# Pairing a minibinder with a strand of D-tyrosyl-tRNA(Tyr) deacylase

An exposed β-strand poses a double chemical problem. Its backbone offers hydrogen bonds that almost any partner strand could satisfy, while its side chains and nearby loops mix charged, polar and greasy surfaces that each call for different company. Here the strand belongs to D-tyrosyl-tRNA(Tyr) deacylase from Pseudomonadota, and the partner is a 90-residue minibinder.

Target sequence: MQALAQRVSSAKIHIDSKVYSSINRGVLAYVCFEKDDSEEVIEKFIHKIINFSFFKGDRGVMSASLKEIKGELMIVSQFTLSAVTNKGNKPSFHKSAGAEKAENLYDLLIKRLNEYQIHFQSGVFGSDMDIHSVNAGPVTFSFKI

Starting binder sequence: SNRYISLLKFFKLGGQPASLEIIKKGEELTAETAFIKGGEEHYIEVKAHKDDPEKLLAKLEKELKKYLNEAEVAQVIKSARELAEQVLAS

Predicted structure:
Amino acid sequence: MQALAQRVSSAKIHIDSKVYSSINRGVLAYVCFEKDDSEEVIEKFIHKIINFSFFKGDRGVMSASLKEIKGELMIVSQFTLSAVTNKGNKPSFHKSAGAEKAENLYDLLIKRLNEYQIHFQSGVFGSDMDIHSVNAGPVTFSFKI
Amino acid sequence: SNRYISLLKFFKLGGQPASLEIIKKGEELTAETAFIKGGEEHYIEVKAHKDDPEKLLAKLEKELKKYLNEAEVAQVIKSARELAEQVLAS
Repeated sequence: MQALAQRVSSAKIHIDSKVYSSINRGVLAYVCFEKDDSEEVIEKFIHKIINFSFFKGDRGVMSASLKEIKGELMIVSQFTLSAVTNKGNKPSFHKSAGAEKAENLYDLLIKRLNEYQIHFQSGVFGSDMDIHSVNAGPVTFSFKI
Repeated sequence: SNRYISLLKFFKLGGQPASLEIIKKGEELTAETAFIKGGEEHYIEVKAHKDDPEKLLAKLEKELKKYLNEAEVAQVIKSARELAEQVLAS
């Protein structure tokens, strides 16, 4: 599993030219499931994204997590990882899981996120989506899980 | 802090996954696009001054024509123009 996480002051997902979902201050995460991924990557990703120190805290400019600031999380699932490479890795499409497997893992990710009691929003798997974001700082990290 | 505005579109190009991003950071516009053609992955990045979005689109079109047919190029350029206009209006 690969993810690209960006610190944002705001993000919105548009589908069919309408706002589908939005967050305020938080993290926008683009996620791609890979061919050999299992359910194991879901828990690793969630723990990583909620505990990583994206935000300014009492100990410095990168010392507070999403959970600590009670920020919002936006999850955008994609089966192509190409467009956010200007801030991170350029992943290969040939490593991506097939659509059915990726959708099943995405659905499980959403189910598990609901159990962690964090404020999150998501897109629609497989839909054409426009992602409007205001990056804060900028702070961008790539995760390979 | 150096914030920037990003509009990122996920879509289909010739039935294959594709993406297009327009970024405004300071005085600079960047267009980034990725797509699949001939079973191969392609990535294009071009830049222009924010006051000259037509130059950005011209650079993008020139690169796209190396890989894509006329209809596919037109589809990407239409989307890039729309996203650039929205980014500049922000």

At the start, binder residues Tyr4, Ser6, Leu8 and Phe10, all on the first strand, pair backbone to backbone with target Asn135, Ser133, Ile131 and Met129. Other binder strands reach the target around Thr80, Asn86 and Phe93.

All structures and binding changes here are computational predictions, unconfirmed by measurement. Each step mutates the current lead, the best binder so far, and is judged against it.

## 1. Position 4

Problem: What does glutamine in place of Tyr4 do?

Solution: Predicted affinity rises, and this variant becomes the current lead. Tyrosine's side chain hydrogen-bonds to target Gln6 and Asn135. Glutamine gives up those bonds but keeps the backbone pairing with Asn135 and the contact with target Pro138. The contacts do not explain the gain, though a slimmer, flexible chain may fit more easily.

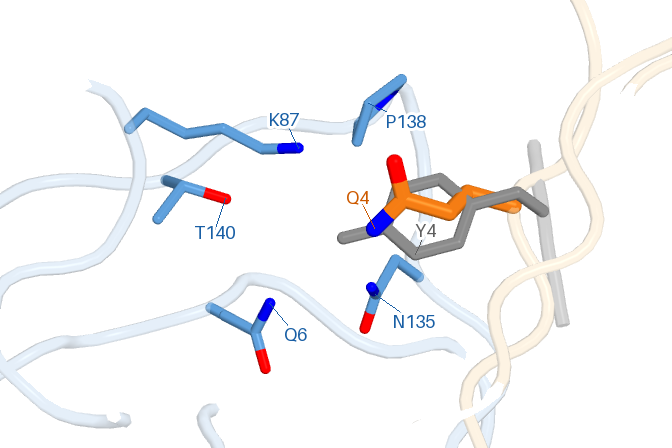
Glutamine in place of Tyr4 near target Gln6, Asn135 and Pro138, with the old side chain gray, the new one orange and target residues blue. Each close-up shows one of several predicted models, with close polar atoms joined by dashes; the text follows the consensus of the predictions, so the two can differ.

## 2. Position 19

Problem: How does tyrosine fare in place of Ser19, on the second strand?

Solution: Predicted affinity is about the same, so serine stays. The ring reaches target Ala83 and Val84, where serine has no lasting partner, but binder Lys12 loses its hydrogen bond to the backbone of target Gly126. Gain and loss may cancel.

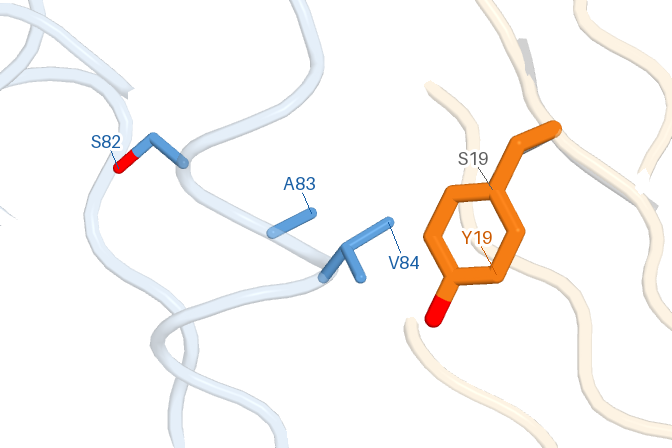
Tyrosine in place of Ser19, beside target Ser82, Ala83 and Val84.

## 3. Position 9

Problem: What follows from asparagine in place of Lys9, on the first strand?

Solution: The variant is predicted to bind more weakly and is dropped. Lysine lies against target Asp130 and forms a salt bridge with it. The variant cannot be placed reliably, but a short, neutral amide cannot supply that charge pair, a plausible cause.

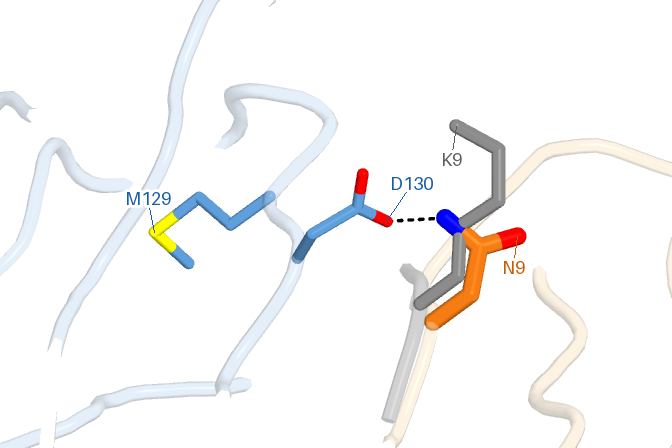
Asparagine in place of Lys9, with target Met129 and Asp130.

## 4. Position 9

Problem: What about arginine in place of Lys9?

Solution: Predicted affinity rises sharply, and Arg9 joins the current lead. Like lysine, arginine rests on target Asp130 and forms a salt bridge. Elsewhere, binder Glu41 gains a hydrogen bond to target Ser82 and leaves target Ser92. Arginine's broad guanidinium group may engage the carboxylate better, although the contacts alone do not explain so large a gain.

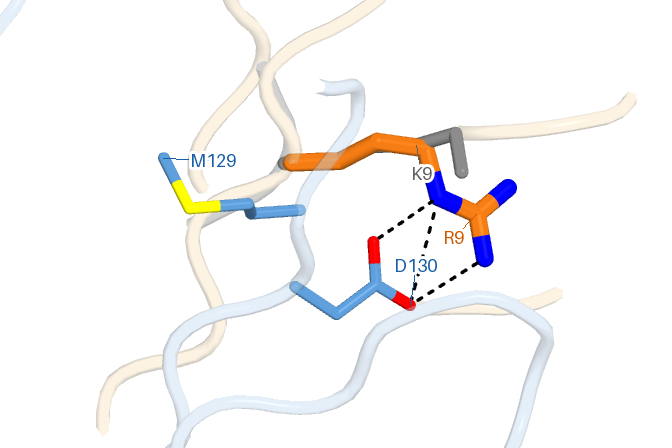
Arginine in place of Lys9, with target Met129 and Asp130.

## 5. Positions 7 and 41

Problem: What happens with phenylalanine in place of Leu7 and tryptophan in place of Glu41?

Solution: Predicted affinity holds roughly steady, and neither is kept. Phe7 covers target His132 as leucine does. On the fourth strand, Trp41 trades glutamate's hydrogen bonds to target Ser82 and Phe93 for packing against Thr80, Ser82 and Phe93. Binder Phe10 meanwhile loses side-chain contact with target Val76 and Met129, which may offset any benefit.

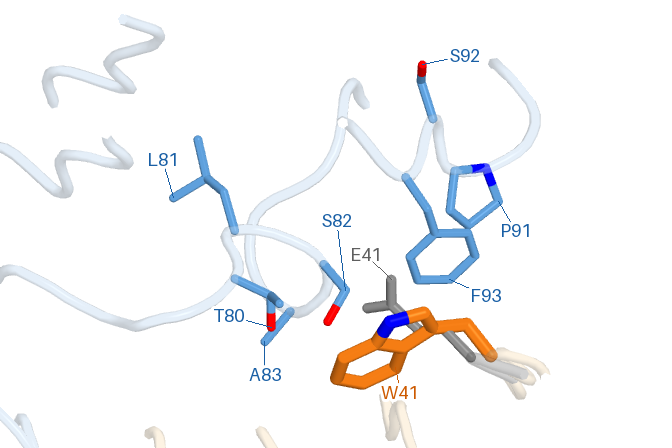
Tryptophan in place of Glu41, near target Thr80, Ser82 and Phe93.

## 6. Position 1

Problem: What is the effect of threonine in place of Ser1?

Solution: The variant is predicted to bind about as tightly, so Ser1 remains. This terminal serine only grazes target Gly137, and threonine finds no stable partner, so its extra methyl probably has little to do. Binder Glu41 loses its hydrogen bond to target Ser82 at no evident cost.

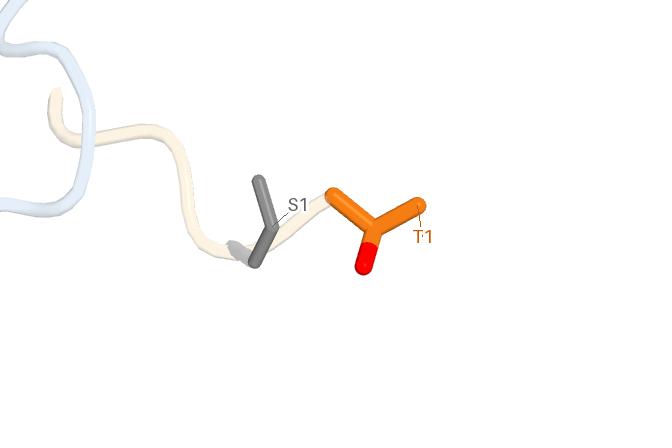
Threonine in place of Ser1, with the old binder laid onto the new pose and no target residue close enough to draw.

## 7. Positions 6 and 19

Problem: How does the binder respond to alanine in place of Ser6 and aspartate in place of Ser19?

Solution: Predicted affinity falls steeply, and both are discarded. In the current lead, Ser6 pairs with the backbone of target Ser133 and Ser19 brushes target Leu81. The variant has no trustworthy arrangement to compare. Losing a hydroxyl on the paired strand or putting a charge near nonpolar residues could each hurt, and this step cannot separate them.

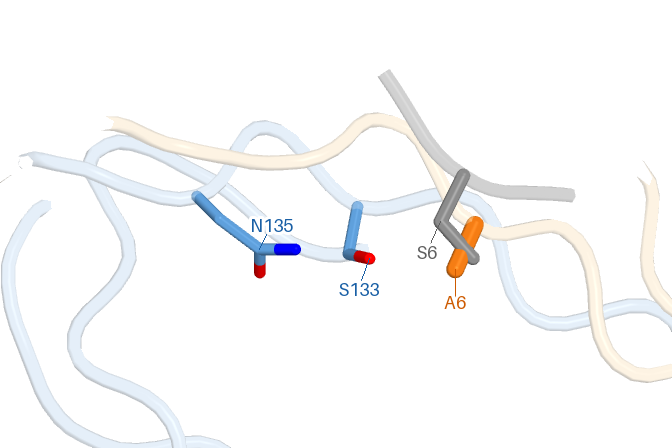
Alanine in place of Ser6 near target Ser133 and Asn135, with the variant laid onto the earlier design's pose.

## 8. Position 17

Problem: What does leucine in place of Pro17 do on the second strand?

Solution: Predicted affinity falls, so proline stays. Its compact ring nestles against target Phe79, Thr80 and Leu81, whereas leucine meets only Phe79. Binder Phe10 also loses target Val76, and binder Lys25 loses target Pro138. Shape seems to matter more to this loop than hydrophobic bulk.

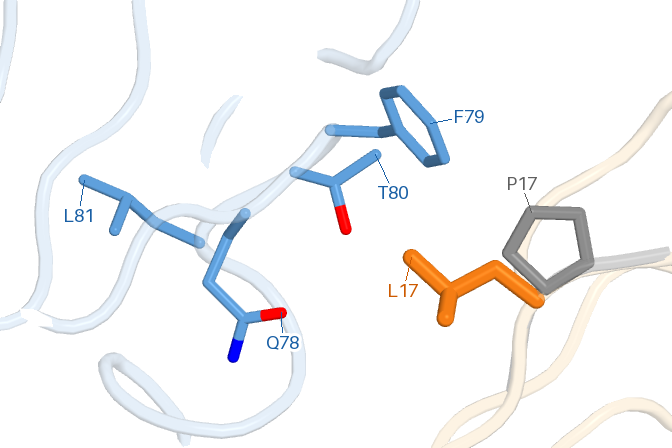
Leucine in place of Pro17, beside target Phe79, Thr80 and Leu81.

## 9. Position 4

Problem: How does methionine fare in place of Gln4?

Solution: Predicted affinity is essentially unchanged, and Gln4 is retained. Methionine preserves the backbone pairing with target Asn135 and adds packing on Asn135 and Pro138, without evident reward. Together with step 1, this suggests that a flexible, unbulky chain suits the position, whether polar or not.

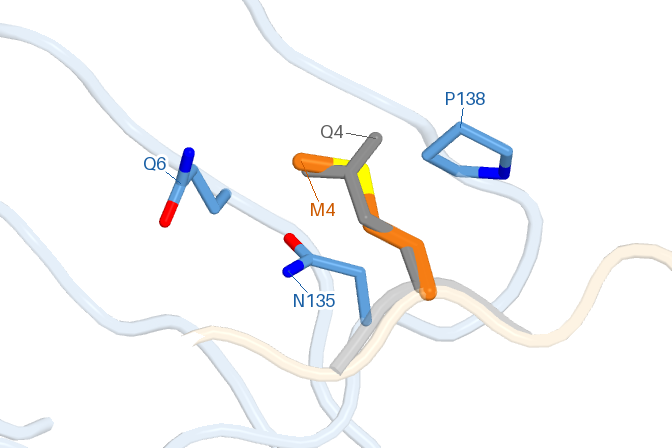
Methionine in place of Gln4, with target Gln6, Asn135 and Pro138.

## 10. Position 12

Problem: What follows from asparagine in place of Lys12, on the first strand?

Solution: This binder is predicted to bind more weakly, so lysine remains. Lys12 forms a salt bridge with target Asp128 and a hydrogen bond to the backbone of target Gly126, while asparagine hardly reaches Asp128. Lost charge and length are the likely reasons, though binder Lys25 also parts from target Pro138.

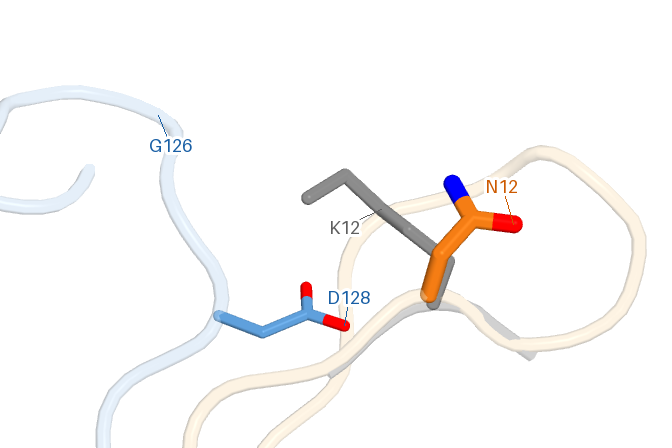
Asparagine in place of Lys12, with target Gly126 and Asp128.

## 11. Position 39

Problem: What is the effect of valine in place of Gly39, in a binder loop?

Solution: Predicted affinity falls a long way, and glycine stays. Gly39 only skims target Phe93, and the variant yields no dependable complex, so contacts offer no explanation. A branched side chain may crowd the target or resist a backbone conformation that glycine adopts easily.

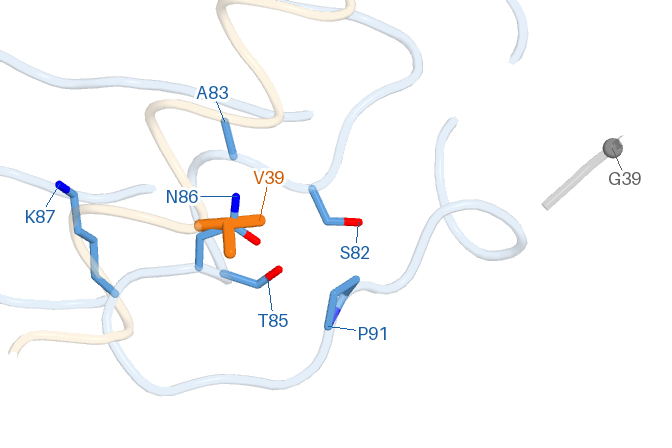
Valine in place of Gly39 near target Ser82, Asn86 and Pro91, with the variant laid onto the earlier design's pose.

## 12. Positions 18 and 19

Problem: What happens with leucine in place of Ala18 and isoleucine in place of Ser19?

Solution: Predicted affinity falls, and the pair is set aside. Both original residues lightly touch target Leu81. Leu18 finds no consistent contact, while Ile19 settles against target Ala83 and Val84. Binder Lys12, however, loses its bonds to target Gly126 and Asp128. That echoes step 10 and may outweigh the new packing, but neither mutation can be blamed alone.

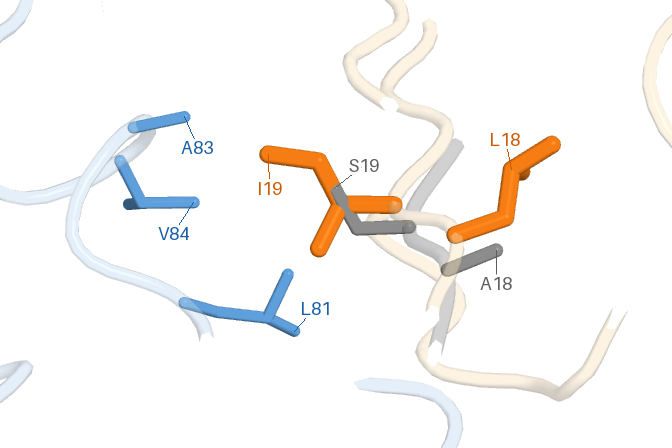
Leucine in place of Ala18 and isoleucine in place of Ser19, near target Leu81, Ala83 and Val84.

## 13. Positions 8 and 21

Problem: How does the binder respond to valine in place of Leu8 and isoleucine in place of Glu21?

Solution: Predicted affinity stays about level, leaving the current lead in place. Val8 keeps the backbone pairing with target Ile131, but packs against that residue instead of target Tyr30. On the second strand, Ile21 exchanges a salt bridge with target Lys87 for nonpolar contact with target Ala83 and Val84. These trades may balance.

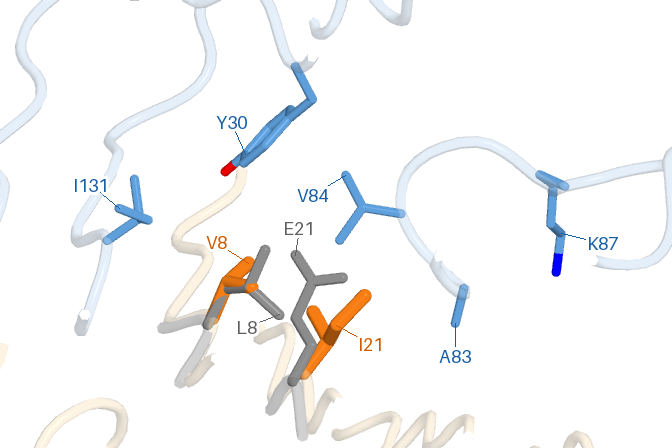
Valine in place of Leu8 and isoleucine in place of Glu21, with target Tyr30, Ala83, Val84, Lys87 and Ile131.

## 14. Position 21

Problem: What does tryptophan in place of Glu21 do?

Solution: There is no clear change in predicted affinity, so Glu21 stays. The indole lies on target Leu4 and Val84, at the expense of the salt bridge to target Lys87, and binder Pro17 slips off target Thr80. Position 21 apparently accepts either charge pairing or hydrophobic packing.

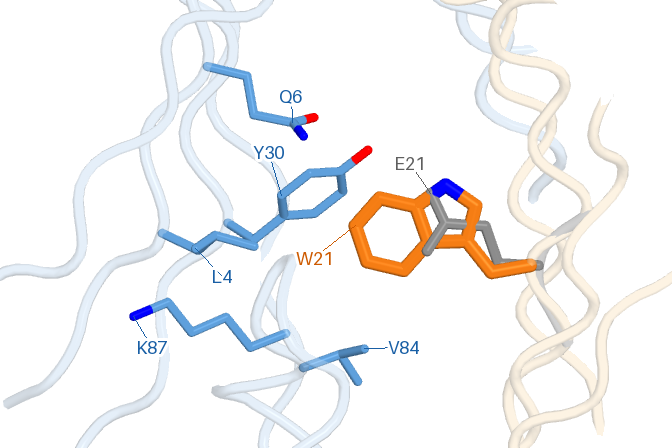
Tryptophan in place of Glu21, near target Leu4, Val84 and Lys87.

## 15. Positions 9 and 19

Problem: What follows from lysine in place of Arg9 and phenylalanine in place of Ser19?

Solution: The variant is predicted to bind far more weakly and is dropped. Lysine keeps the salt bridge with target Asp130, Phe19 gains contact with target Ala83 and Val84, and binder Glu41 loses its hydrogen bond to target Ser82. Since step 4 isolates a large advantage for arginine, its removal probably explains much of the fall, though phenylalanine may contribute.

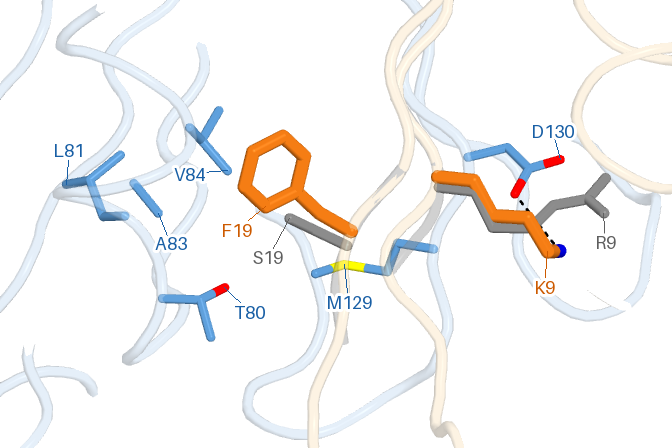
Lysine in place of Arg9 and phenylalanine in place of Ser19, with target Ala83, Val84 and Asp130.

## 16. Positions 7 and 8

Problem: What happens with isoleucine in place of Leu7 and lysine in place of Leu8?

Solution: The variant is predicted to bind more tightly and becomes the current lead. Ile7 keeps contact with target His132 and adds target Asp130. Lys8 retains leucine's packing on target Tyr30 and backbone pairing with target Ile131, and adds a hydrogen bond to target Gln78. Binder Ser6 gains a hydrogen bond to target Ser133, while some contacts with target Thr80 and Phe93 disappear. A closer fit along the strand may outweigh those losses, but the credit cannot be divided between the mutations.

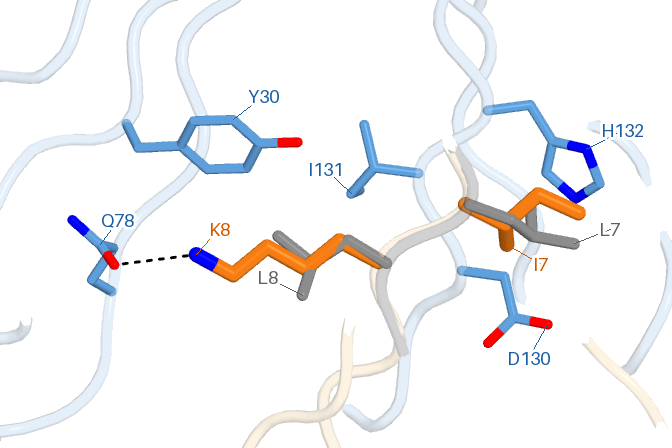
Isoleucine in place of Leu7 and lysine in place of Leu8, with target Tyr30, Gln78, Asp130, Ile131 and His132.

## What this target wants from a binder

The best design overall carries Gln4, Ile7, Lys8 and Arg9. It is predicted to bind far more tightly than the start, and its interface is modelled with confidence.

Final binder sequence: SNRQISIKRFFKLGGQPASLEIIKKGEELTAETAFIKGGEEHYIEVKAHKDDPEKLLAKLEKELKKYLNEAEVAQVIKSARELAEQVLAS

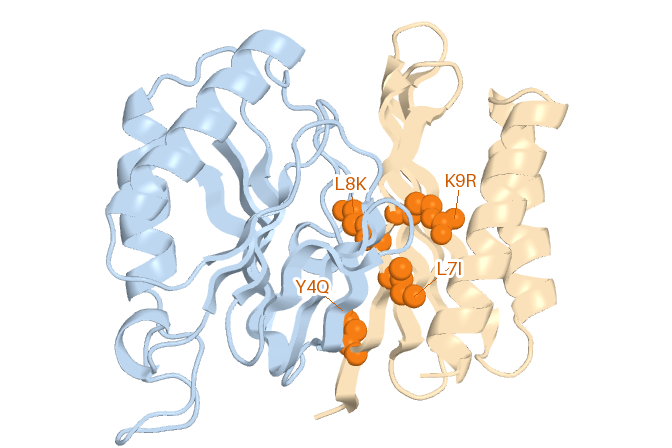
The whole final complex, with the target pale blue, the binder pale orange and side chains that differ from the start as orange spheres.

The predictions favor a binder strand whose positions 4, 6, 8 and 10 pair with the target backbone from Asn135 to Met129. Along it, they favor long, positive side chains facing the target's aspartates: arginine rather than lysine at 9 for Asp130, and lysine at 12 for Asp128. Position 4 does better with glutamine or methionine than with tyrosine, and Ile7 and Lys8 are favored as a pair. Binder Phe10, never varied, sits among target Tyr30, Val76, Gln78, Met129 and Ile131, while proline at 17 suits the loop around target Phe79.

The predictions argue against asparagine at 9 or 12, leucine at 17, valine in place of Gly39, and the pairs Ala6 with Asp19 and Leu18 with Ile19. Variants with more hydrophobic bulk at 19, 21 or 41 make new contacts without raising predicted affinity, so such packing appears less valuable than preserving the paired strand and its salt bridges.